# Reading a minibinder's interface with a transcriptional repressor

The target is a transcriptional repressor from Chitinibacteraceae, possibly a single domain of it: MMSDHDVQSALTEVESICKQKSIQLTPIRKLAFSLLLTAPNGLKAYELLDKIKLQKSSATPPTAYRALDFLLEHGFAHKISKLNTFVACKHLCHHADTPSFLLICPCCQNVTEYDNESMNHSLIDALAASGFRLMEKEIEITATCPGCLTLGR

The starting design is a 77-residue minibinder: SSLKELFKEFEEEYSYSIFSDDYTDEELLDLFKDYFGDYAEKVAKLFLEFKKELDEIDDDDDKADEAYDKFIEKYDN

Here is the predicted structure of the unmutated complex.
Amino acid sequence: MMSDHDVQSALTEVESICKQKSIQLTPIRKLAFSLLLTAPNGLKAYELLDKIKLQKSSATPPTAYRALDFLLEHGFAHKISKLNTFVACKHLCHHADTPSFLLICPCCQNVTEYDNESMNHSLIDALAASGFRLMEKEIEITATCPGCLTLGR
Amino acid sequence: SSLKELFKEFEEEYSYSIFSDDYTDEELLDLFKDYFGDYAEKVAKLFLEFKKELDEIDDDDDKADEAYDKFIEKYDN
Repeated sequence: MMSDHDVQSALTEVESICKQKSIQLTPIRKLAFSLLLTAPNGLKAYELLDKIKLQKSSATPPTAYRALDFLLEHGFAHKISKLNTFVACKHLCHHADTPSFLLICPCCQNVTEYDNESMNHSLIDALAASGFRLMEKEIEITATCPGCLTLGR
Repeated sequence: SSLKELFKEFEEEYSYSIFSDDYTDEELLDLFKDYFGDYAEKVAKLFLEFKKELDEIDDDDDKADEAYDKFIEKYDN
């Protein structure tokens, strides 16, 4: 769970990245990112719209969906295909050409962004040794989380 | 209910997918036939016109919202 300070720190980092890249972080894009950050299990697209409407009642589906596209394009969010949900990226530092691992607990549906440079290196090298180039930006892995393992599943 | 209400219900379930260019125009028409029956061609025409207009509206969320409201009102016939 992210604290208010962690949310503000992530927002400041996104603002800095957007300035450095000369891309526009509109109020709706910033709001969408903060809403994803404060939703620990992620949000479906229409849930994000509902939350945006609490601050801008005239907001429509394309407002939310264009904000999601912006966040996904720039690596500020990930789509979790297995859950049809979106989560804010919690590792905004550059990950060169390596994918993000998204660990999805089948028991509680918690999503954990797992960043392990050694694992990334080994995966990419093993595929390359067999003549394959990894193209995925996100890799979804179903794995029981430590909390659920402690409870016996 | 009205075609407008039917499109909004459909949109709650599928809207990000149809917005994100995951579908060709032909695939969209097939999806709309499954959900809207005889109205599918009208829905497809209006949606594709709206999507083209939306693609020309860059970082202006107010214009995007206005375009959506106009698009939705076109179902009121």

The site centers on a helical stretch of the target bearing Pro61, Pro62, Thr63, Tyr65, Arg66, Leu68 and Asp69, preceded by a loop from Lys56 to Thr60. Arg29, Tyr46, Lys79 and Phe86 lie around it. All structures and outcomes here are computed, and only experiments could confirm them.

Each step makes one substitution in the binder and is compared with the incumbent, the best design so far.

## Around the target's basic residues

What does Asp59Glu do in the binder loop before helix 4?

It is predicted to be neutral and is not adopted. Asp59 forms a salt bridge with target Arg29. The longer glutamate preserves that pairing and also rests against target Gln24, with no evident benefit.

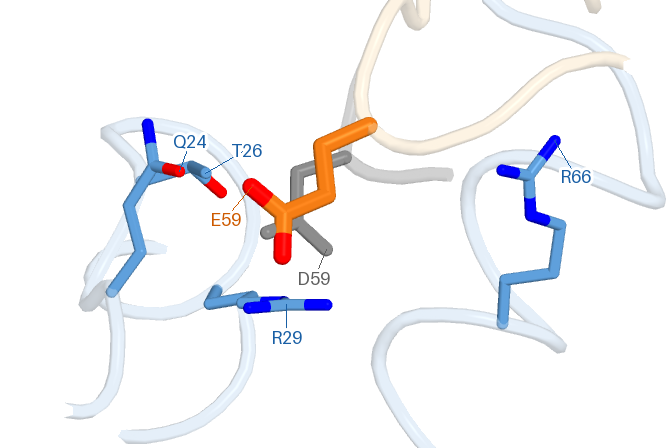
Asp59Glu near target Gln24, Thr26, Arg29 and Arg66, with the old side chain gray, the new one orange and target residues blue. Only one of the repeated predictions is pictured each time, with dashes for its possible hydrogen bonds; the discussion ignores those that don't recur across predictions.

How does Leu54Thr fare in binder helix 3?

The modelled interface deteriorates, so leucine stays. Leu54 packs against target Pro62 and Arg66 and makes a backbone hydrogen bond with Arg66, whereas threonine only grazes the arginine. Binder Phe50 also loses Pro62 and binder Ser15 its hydrogen bond to target Tyr65, although binder Asp61 gains a salt bridge to Arg66. A smaller, more polar residue probably covers the proline poorly.

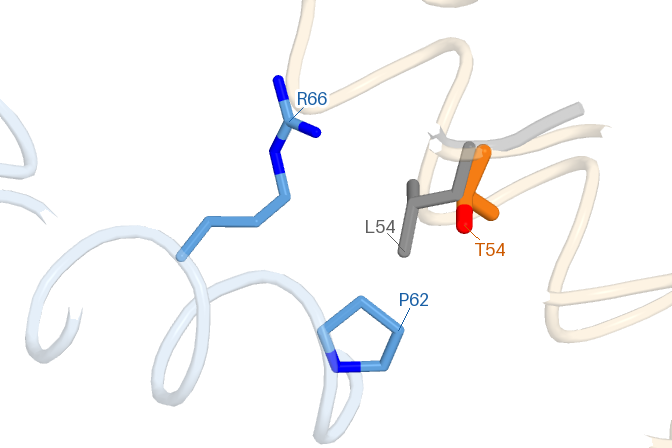
Leu54Thr beside target Pro62 and Arg66.

What follows from Asp62Val in helix 4?

The substitution is computed to be unfavorable and is dropped. Asp62 pairs with target Lys56, while valine has no charge to offer and finds no lasting contact. The lost salt bridge is the likely cost.

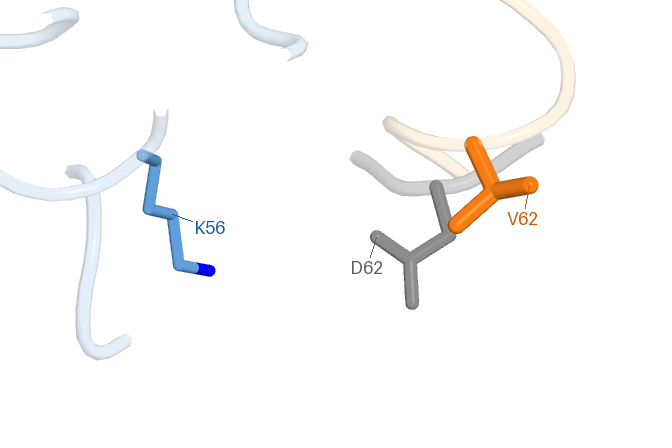
Asp62Val with target Lys56.

## Helix 1 and the rim of the site

How does the complex respond to Ser15Gly in helix 1?

The modelled interface improves, and this design becomes the incumbent. Ser15 hydrogen-bonds to target Tyr65 and packs against it; glycine scarcely reaches it. The contacts do not explain the gain, especially as glycine usually destabilizes helices. Removing the side chain may give the tyrosine more room.

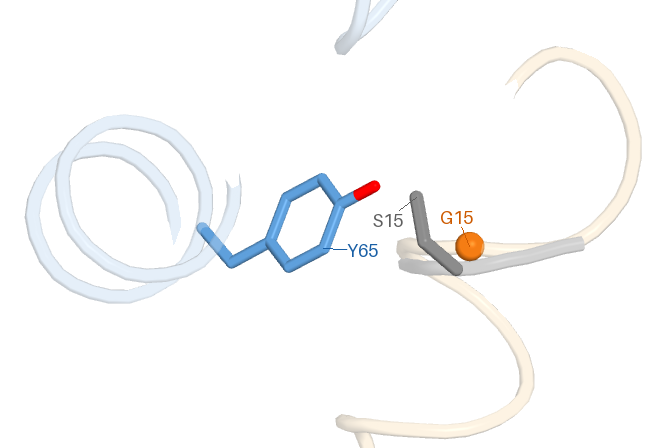
Ser15Gly next to target Tyr65.

Back in the loop before helix 4, what is the effect of Asp59Tyr?

Predicted binding is essentially unchanged, and Asp59 remains. Tyrosine trades the salt bridge with target Arg29 for packing against that residue, while binder Asp61 gains a salt bridge to target Arg66. With aspartate, glutamate and tyrosine performing alike, this position appears permissive.

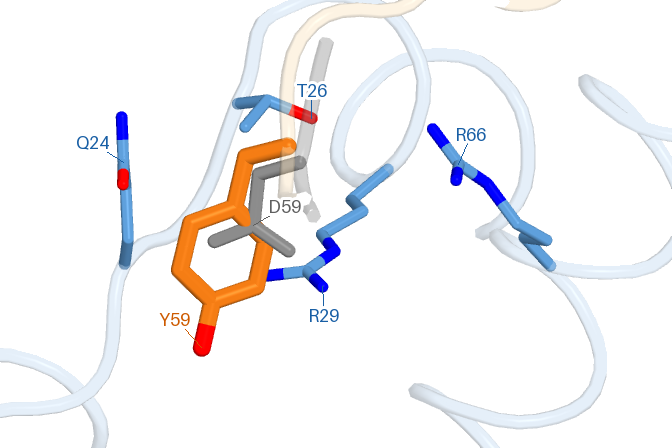
Asp59Tyr among target Gln24, Thr26, Arg29 and Arg66.

What about Asp22Glu, in the loop after helix 1?

This is predicted to be neutral, so the incumbent stands. Asp22 lies just at the edge of contact with target Lys79, and glutamate's extra methylene allows a salt bridge. Peripheral ion pairs compete with water, which may be why this one adds little.

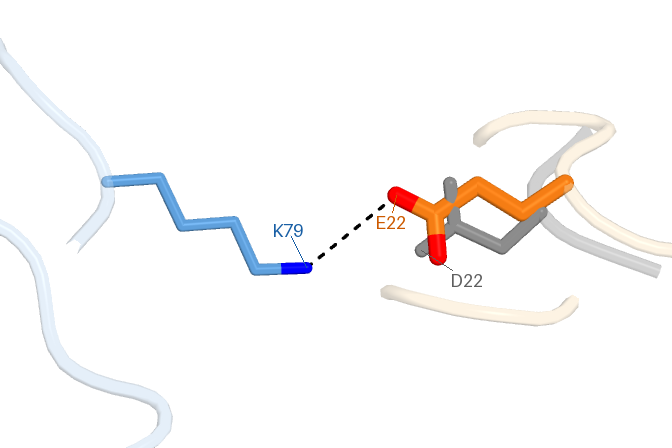
Asp22Glu with target Lys79.

How does Glu12Lys, a charge reversal in helix 1, turn out?

It is computed to be favorable and joins Gly15 in the incumbent. Both side chains pack against target Tyr46, and binder Ser20 now hydrogen-bonds to target Asp69. Lysine can lay its aliphatic chain and positive charge against an aromatic ring, which may suit the tyrosine, but the gain could also come from the new bond farther along the helix.

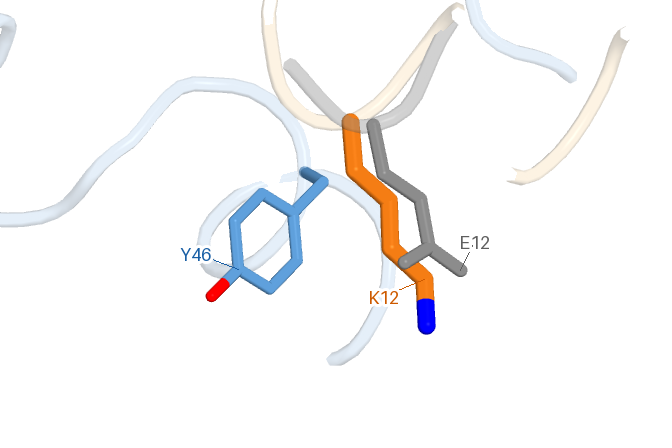
Glu12Lys beside target Tyr46.

## Helices 3 and 4

What does Lys52Ala in helix 3 change?

The computed outcome is about the same, and the substitution is not kept. Neither lysine nor alanine maintains contact with the target, so the interface probably has little stake in this side chain.

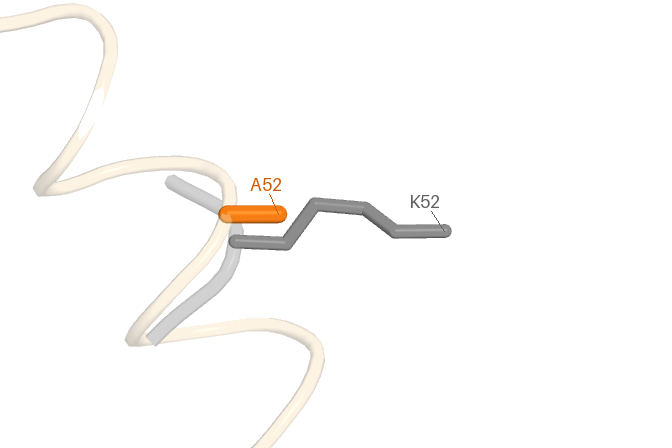
Lys52Ala, with no target residue close enough to be drawn.

In helix 4, how does Asp61Ser compare?

It is predicted to be deleterious, leaving Asp61 in place. The aspartate only brushes target Ile28, Lys56, Thr63 and Arg66. Serine makes a hydrogen bond to Lys56, and binder Leu54 regains packing against Arg66, so the contacts alone do not account for the decline. A negative charge near two basic residues may help even without a steady salt bridge.

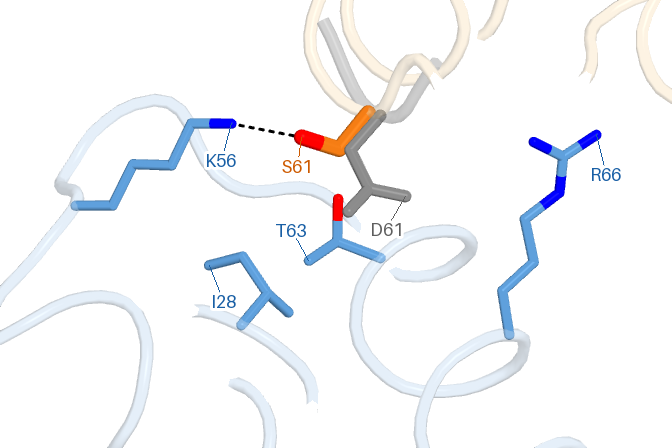
Asp61Ser amid target Ile28, Lys56, Thr63 and Arg66.

One helical turn along, what comes of Asp65His?

The modelled interface deteriorates sharply, and the design is discarded. Asp65 forms a salt bridge with target Lys56, packs against Ala59 and Thr60, and hydrogen-bonds to the Thr60 backbone and the Thr60 and Thr63 side chains. Histidine instead bonds to the backbone of target Ser58 and leans on Ser58 and Thr60.

Binder Asp62 loses its bridge to Lys56 as well. Binder Asp61 takes up that lysine and Leu54 gains contacts with target Arg66, without making good the loss. A compact carboxylate seems to satisfy this cluster of donors in a way that a bulkier, mostly uncharged ring cannot.

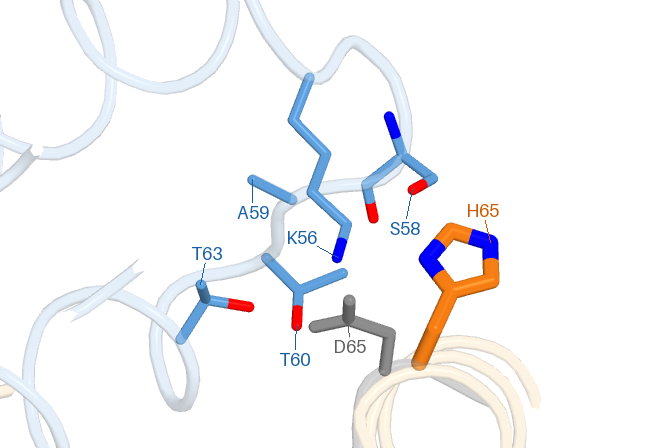
Asp65His with target Lys56, Ser58, Ala59, Thr60 and Thr63.

What is the result of Tyr68His, farther along helix 4?

The change is computed to be unfavorable, so tyrosine is retained. Both rings pack against target Thr60, Pro61 and Pro62. Elsewhere, binder Glu11 gains a backbone hydrogen bond with target Tyr65 and Leu54 packs against target Arg66, but binder Ser20 loses its bond to target Asp69. Prolines pair well with broad aromatic faces, and the smaller, more polar histidine may make a poorer cover.

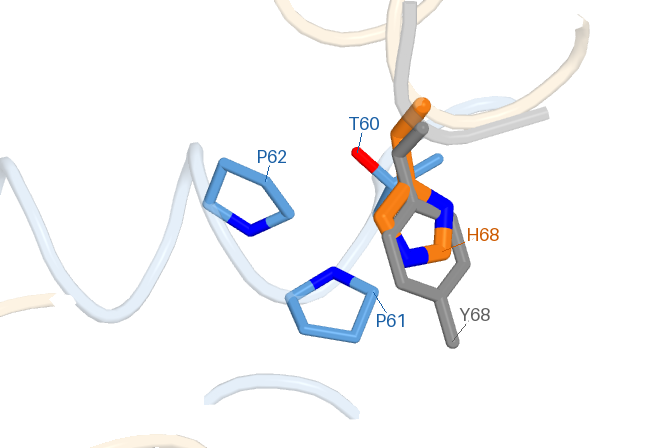
Tyr68His against target Thr60, Pro61 and Pro62.

How does Leu54Ile perform in helix 3?

It is predicted to be beneficial, and the incumbent now carries Lys12/Gly15/Ile54 in place of the starting residues. Isoleucine packs against target Pro62 as leucine does, and binder Phe19 recovers contact with that proline. The altered shape may let the two side chains fit around it together. Threonine is also beta-branched, so branching seems useful only with enough hydrophobic bulk.

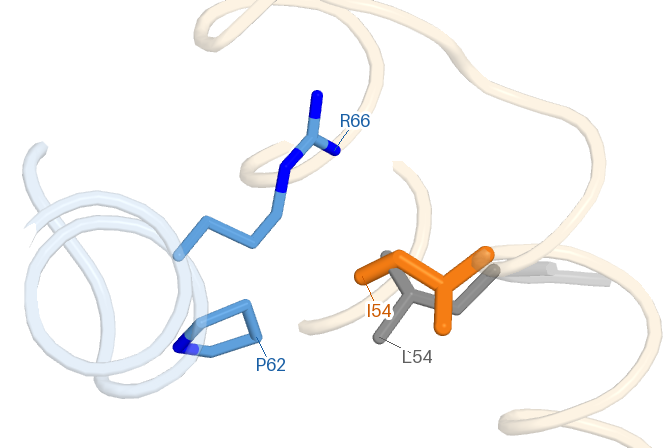
Leu54Ile beside target Pro62 and Arg66.

## The binder's aromatic contacts

What happens with Tyr16Asp in helix 1?

The substitution is predicted to be strongly deleterious and is rejected. Tyr16 packs against target Tyr65, Leu68, Asp69 and Phe86 and hydrogen-bonds to Asp69. Aspartate touches target Ala45 and Tyr65 and forms a salt bridge with Lys79, but abandons the other three partners. Binder Ser20 also loses Asp69, while binder Asp61 and Ala64 gain contacts with target Arg66. The likely problem is a small, charged group in a largely hydrophobic patch bordered by an acid.

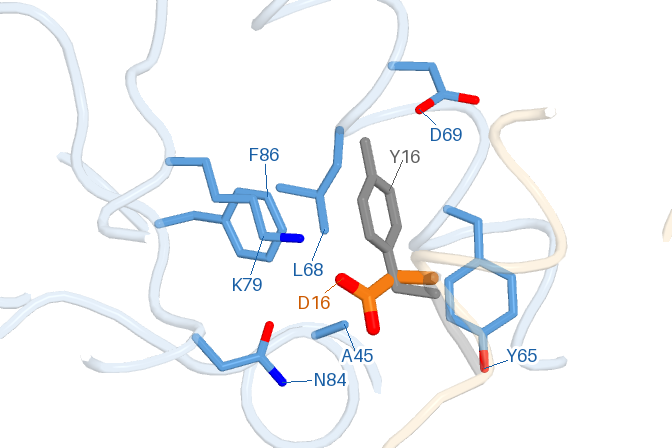
Tyr16Asp with target Ala45, Tyr65, Leu68, Asp69, Lys79 and Phe86.

What does Tyr68Phe, which removes a hydroxyl in helix 4, do?

The modelled interface deteriorates, and the incumbent holds. Phenylalanine keeps the packing against target Thr60, Pro61 and Pro62. Binder Glu11 gains contacts with target Tyr65 and Asp22 a salt bridge to target Lys79, but binder Phe19 and Ser20 lose target Pro62 and Asp69, respectively. Tyrosine's hydroxyl may help position the binder, although no steady hydrogen bond from it to the target appears.

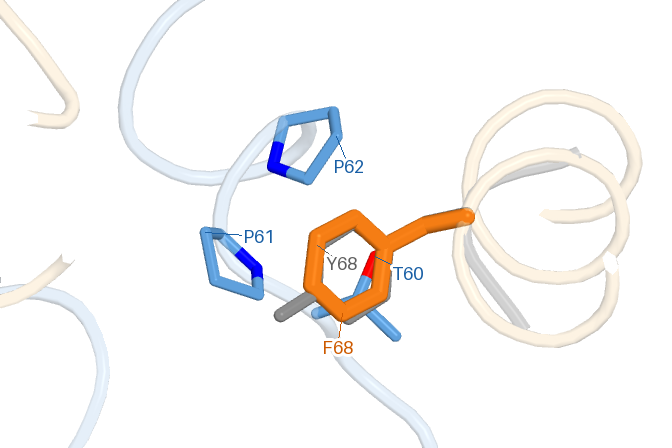
Tyr68Phe against target Thr60, Pro61 and Pro62.

How does Tyr68His behave now that Ile54 is present?

It is computed to be highly unfavorable and is set aside. Histidine again touches target Thr60, Pro61 and Pro62, and this time binder Lys12 loses its packing against target Tyr46. These changes hardly explain so large a decline, but the results at position 68 suggest that tyrosine's size and hydroxyl both matter.

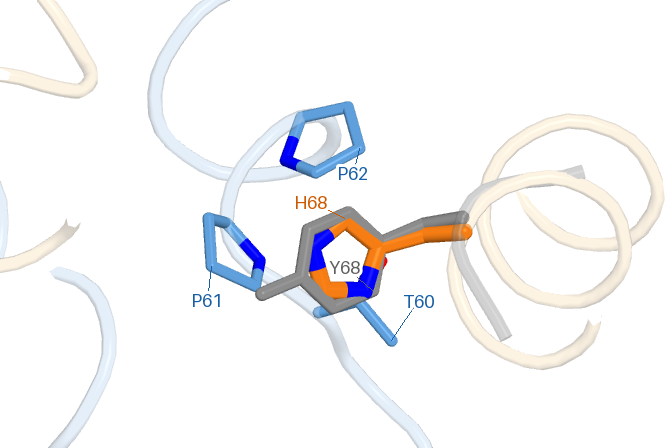
Tyr68His in the Ile54 design, with target Thr60, Pro61 and Pro62.

## Helix 3 and the adjoining loop

What is the consequence of Ile57Ala in the loop after helix 3?

The predicted effect is deleterious, so Ile57 stays. Isoleucine makes a backbone hydrogen bond with target Arg66, whereas alanine has no persistent target contact. Binder Asp61 and Ala64 engage Arg66 instead, and binder Ser20 loses its bond to target Asp69. Alanine has the same backbone groups, so the larger side chain probably serves to hold the loop in position.

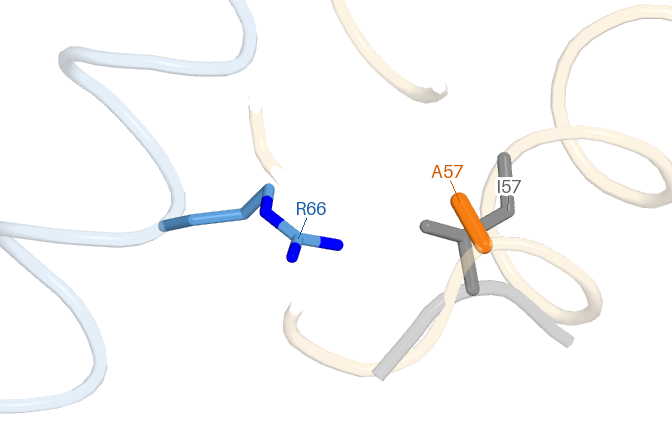
Ile57Ala near target Arg66.

How does Lys52Ala in helix 3 fare alongside Ile54?

Once more it is predicted to be neutral, and lysine remains. As before, neither residue makes a steady contact with the target.

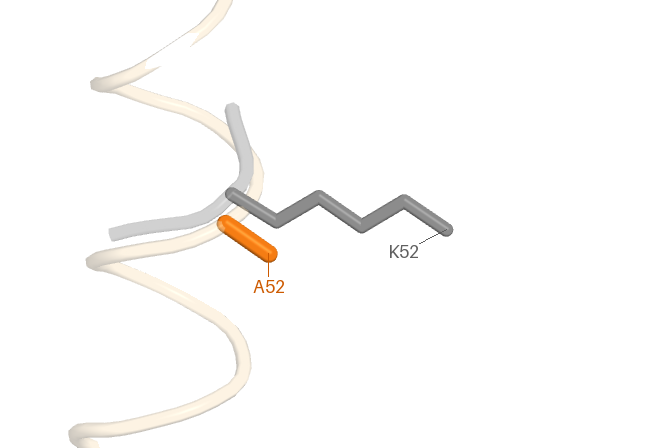
Lys52Ala in the Ile54 design, with no target residue near enough to show.

## What the target wants from a binder

The best design carries Glu12Lys/Ser15Gly/Leu54Ile. Its modelled interface is confidently predicted and greatly improved over the start.

Its sequence is: SSLKELFKEFEKEYGYSIFSDDYTDEELLDLFKDYFGDYAEKVAKLFLEFKKEIDEIDDDDDKADEAYDKFIEKYDN

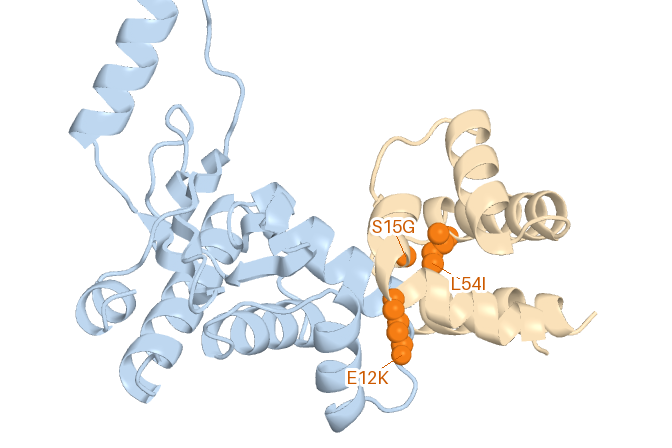
The whole final complex, with the target pale blue, the binder pale orange and the side chains that differ from the start as orange spheres.

The predictions favor a binder anchored by three side chains. Binder Tyr16 covers the target's Tyr65, Leu68 and Phe86 while bonding to Asp69. Binder Asp65 supplies a carboxylate to target Lys56, Thr60 and Thr63, with acids at binder positions 61 and 62 nearby. Binder Tyr68 lies across target Pro61 and Pro62, where neither phenylalanine nor histidine matches it.

Around these anchors, the models prefer isoleucine at binder position 54, joining Phe19 and Phe50 on target Pro62, and isoleucine over alanine at 57. They also prefer lysine at 12, facing target Tyr46, and glycine at 15, beside target Tyr65. Binder positions 22, 52 and 59 tolerate the replacements tried.

The predictions argue against removing the acids at 61, 62 and 65, putting an acid at 16, or shrinking the side chains at 54, 57 and 68. They also caution against valuing a new polar contact for its own sake: an added salt bridge at the rim brings no computed gain, while a substitution that removes a hydrogen bond is among those computed to help.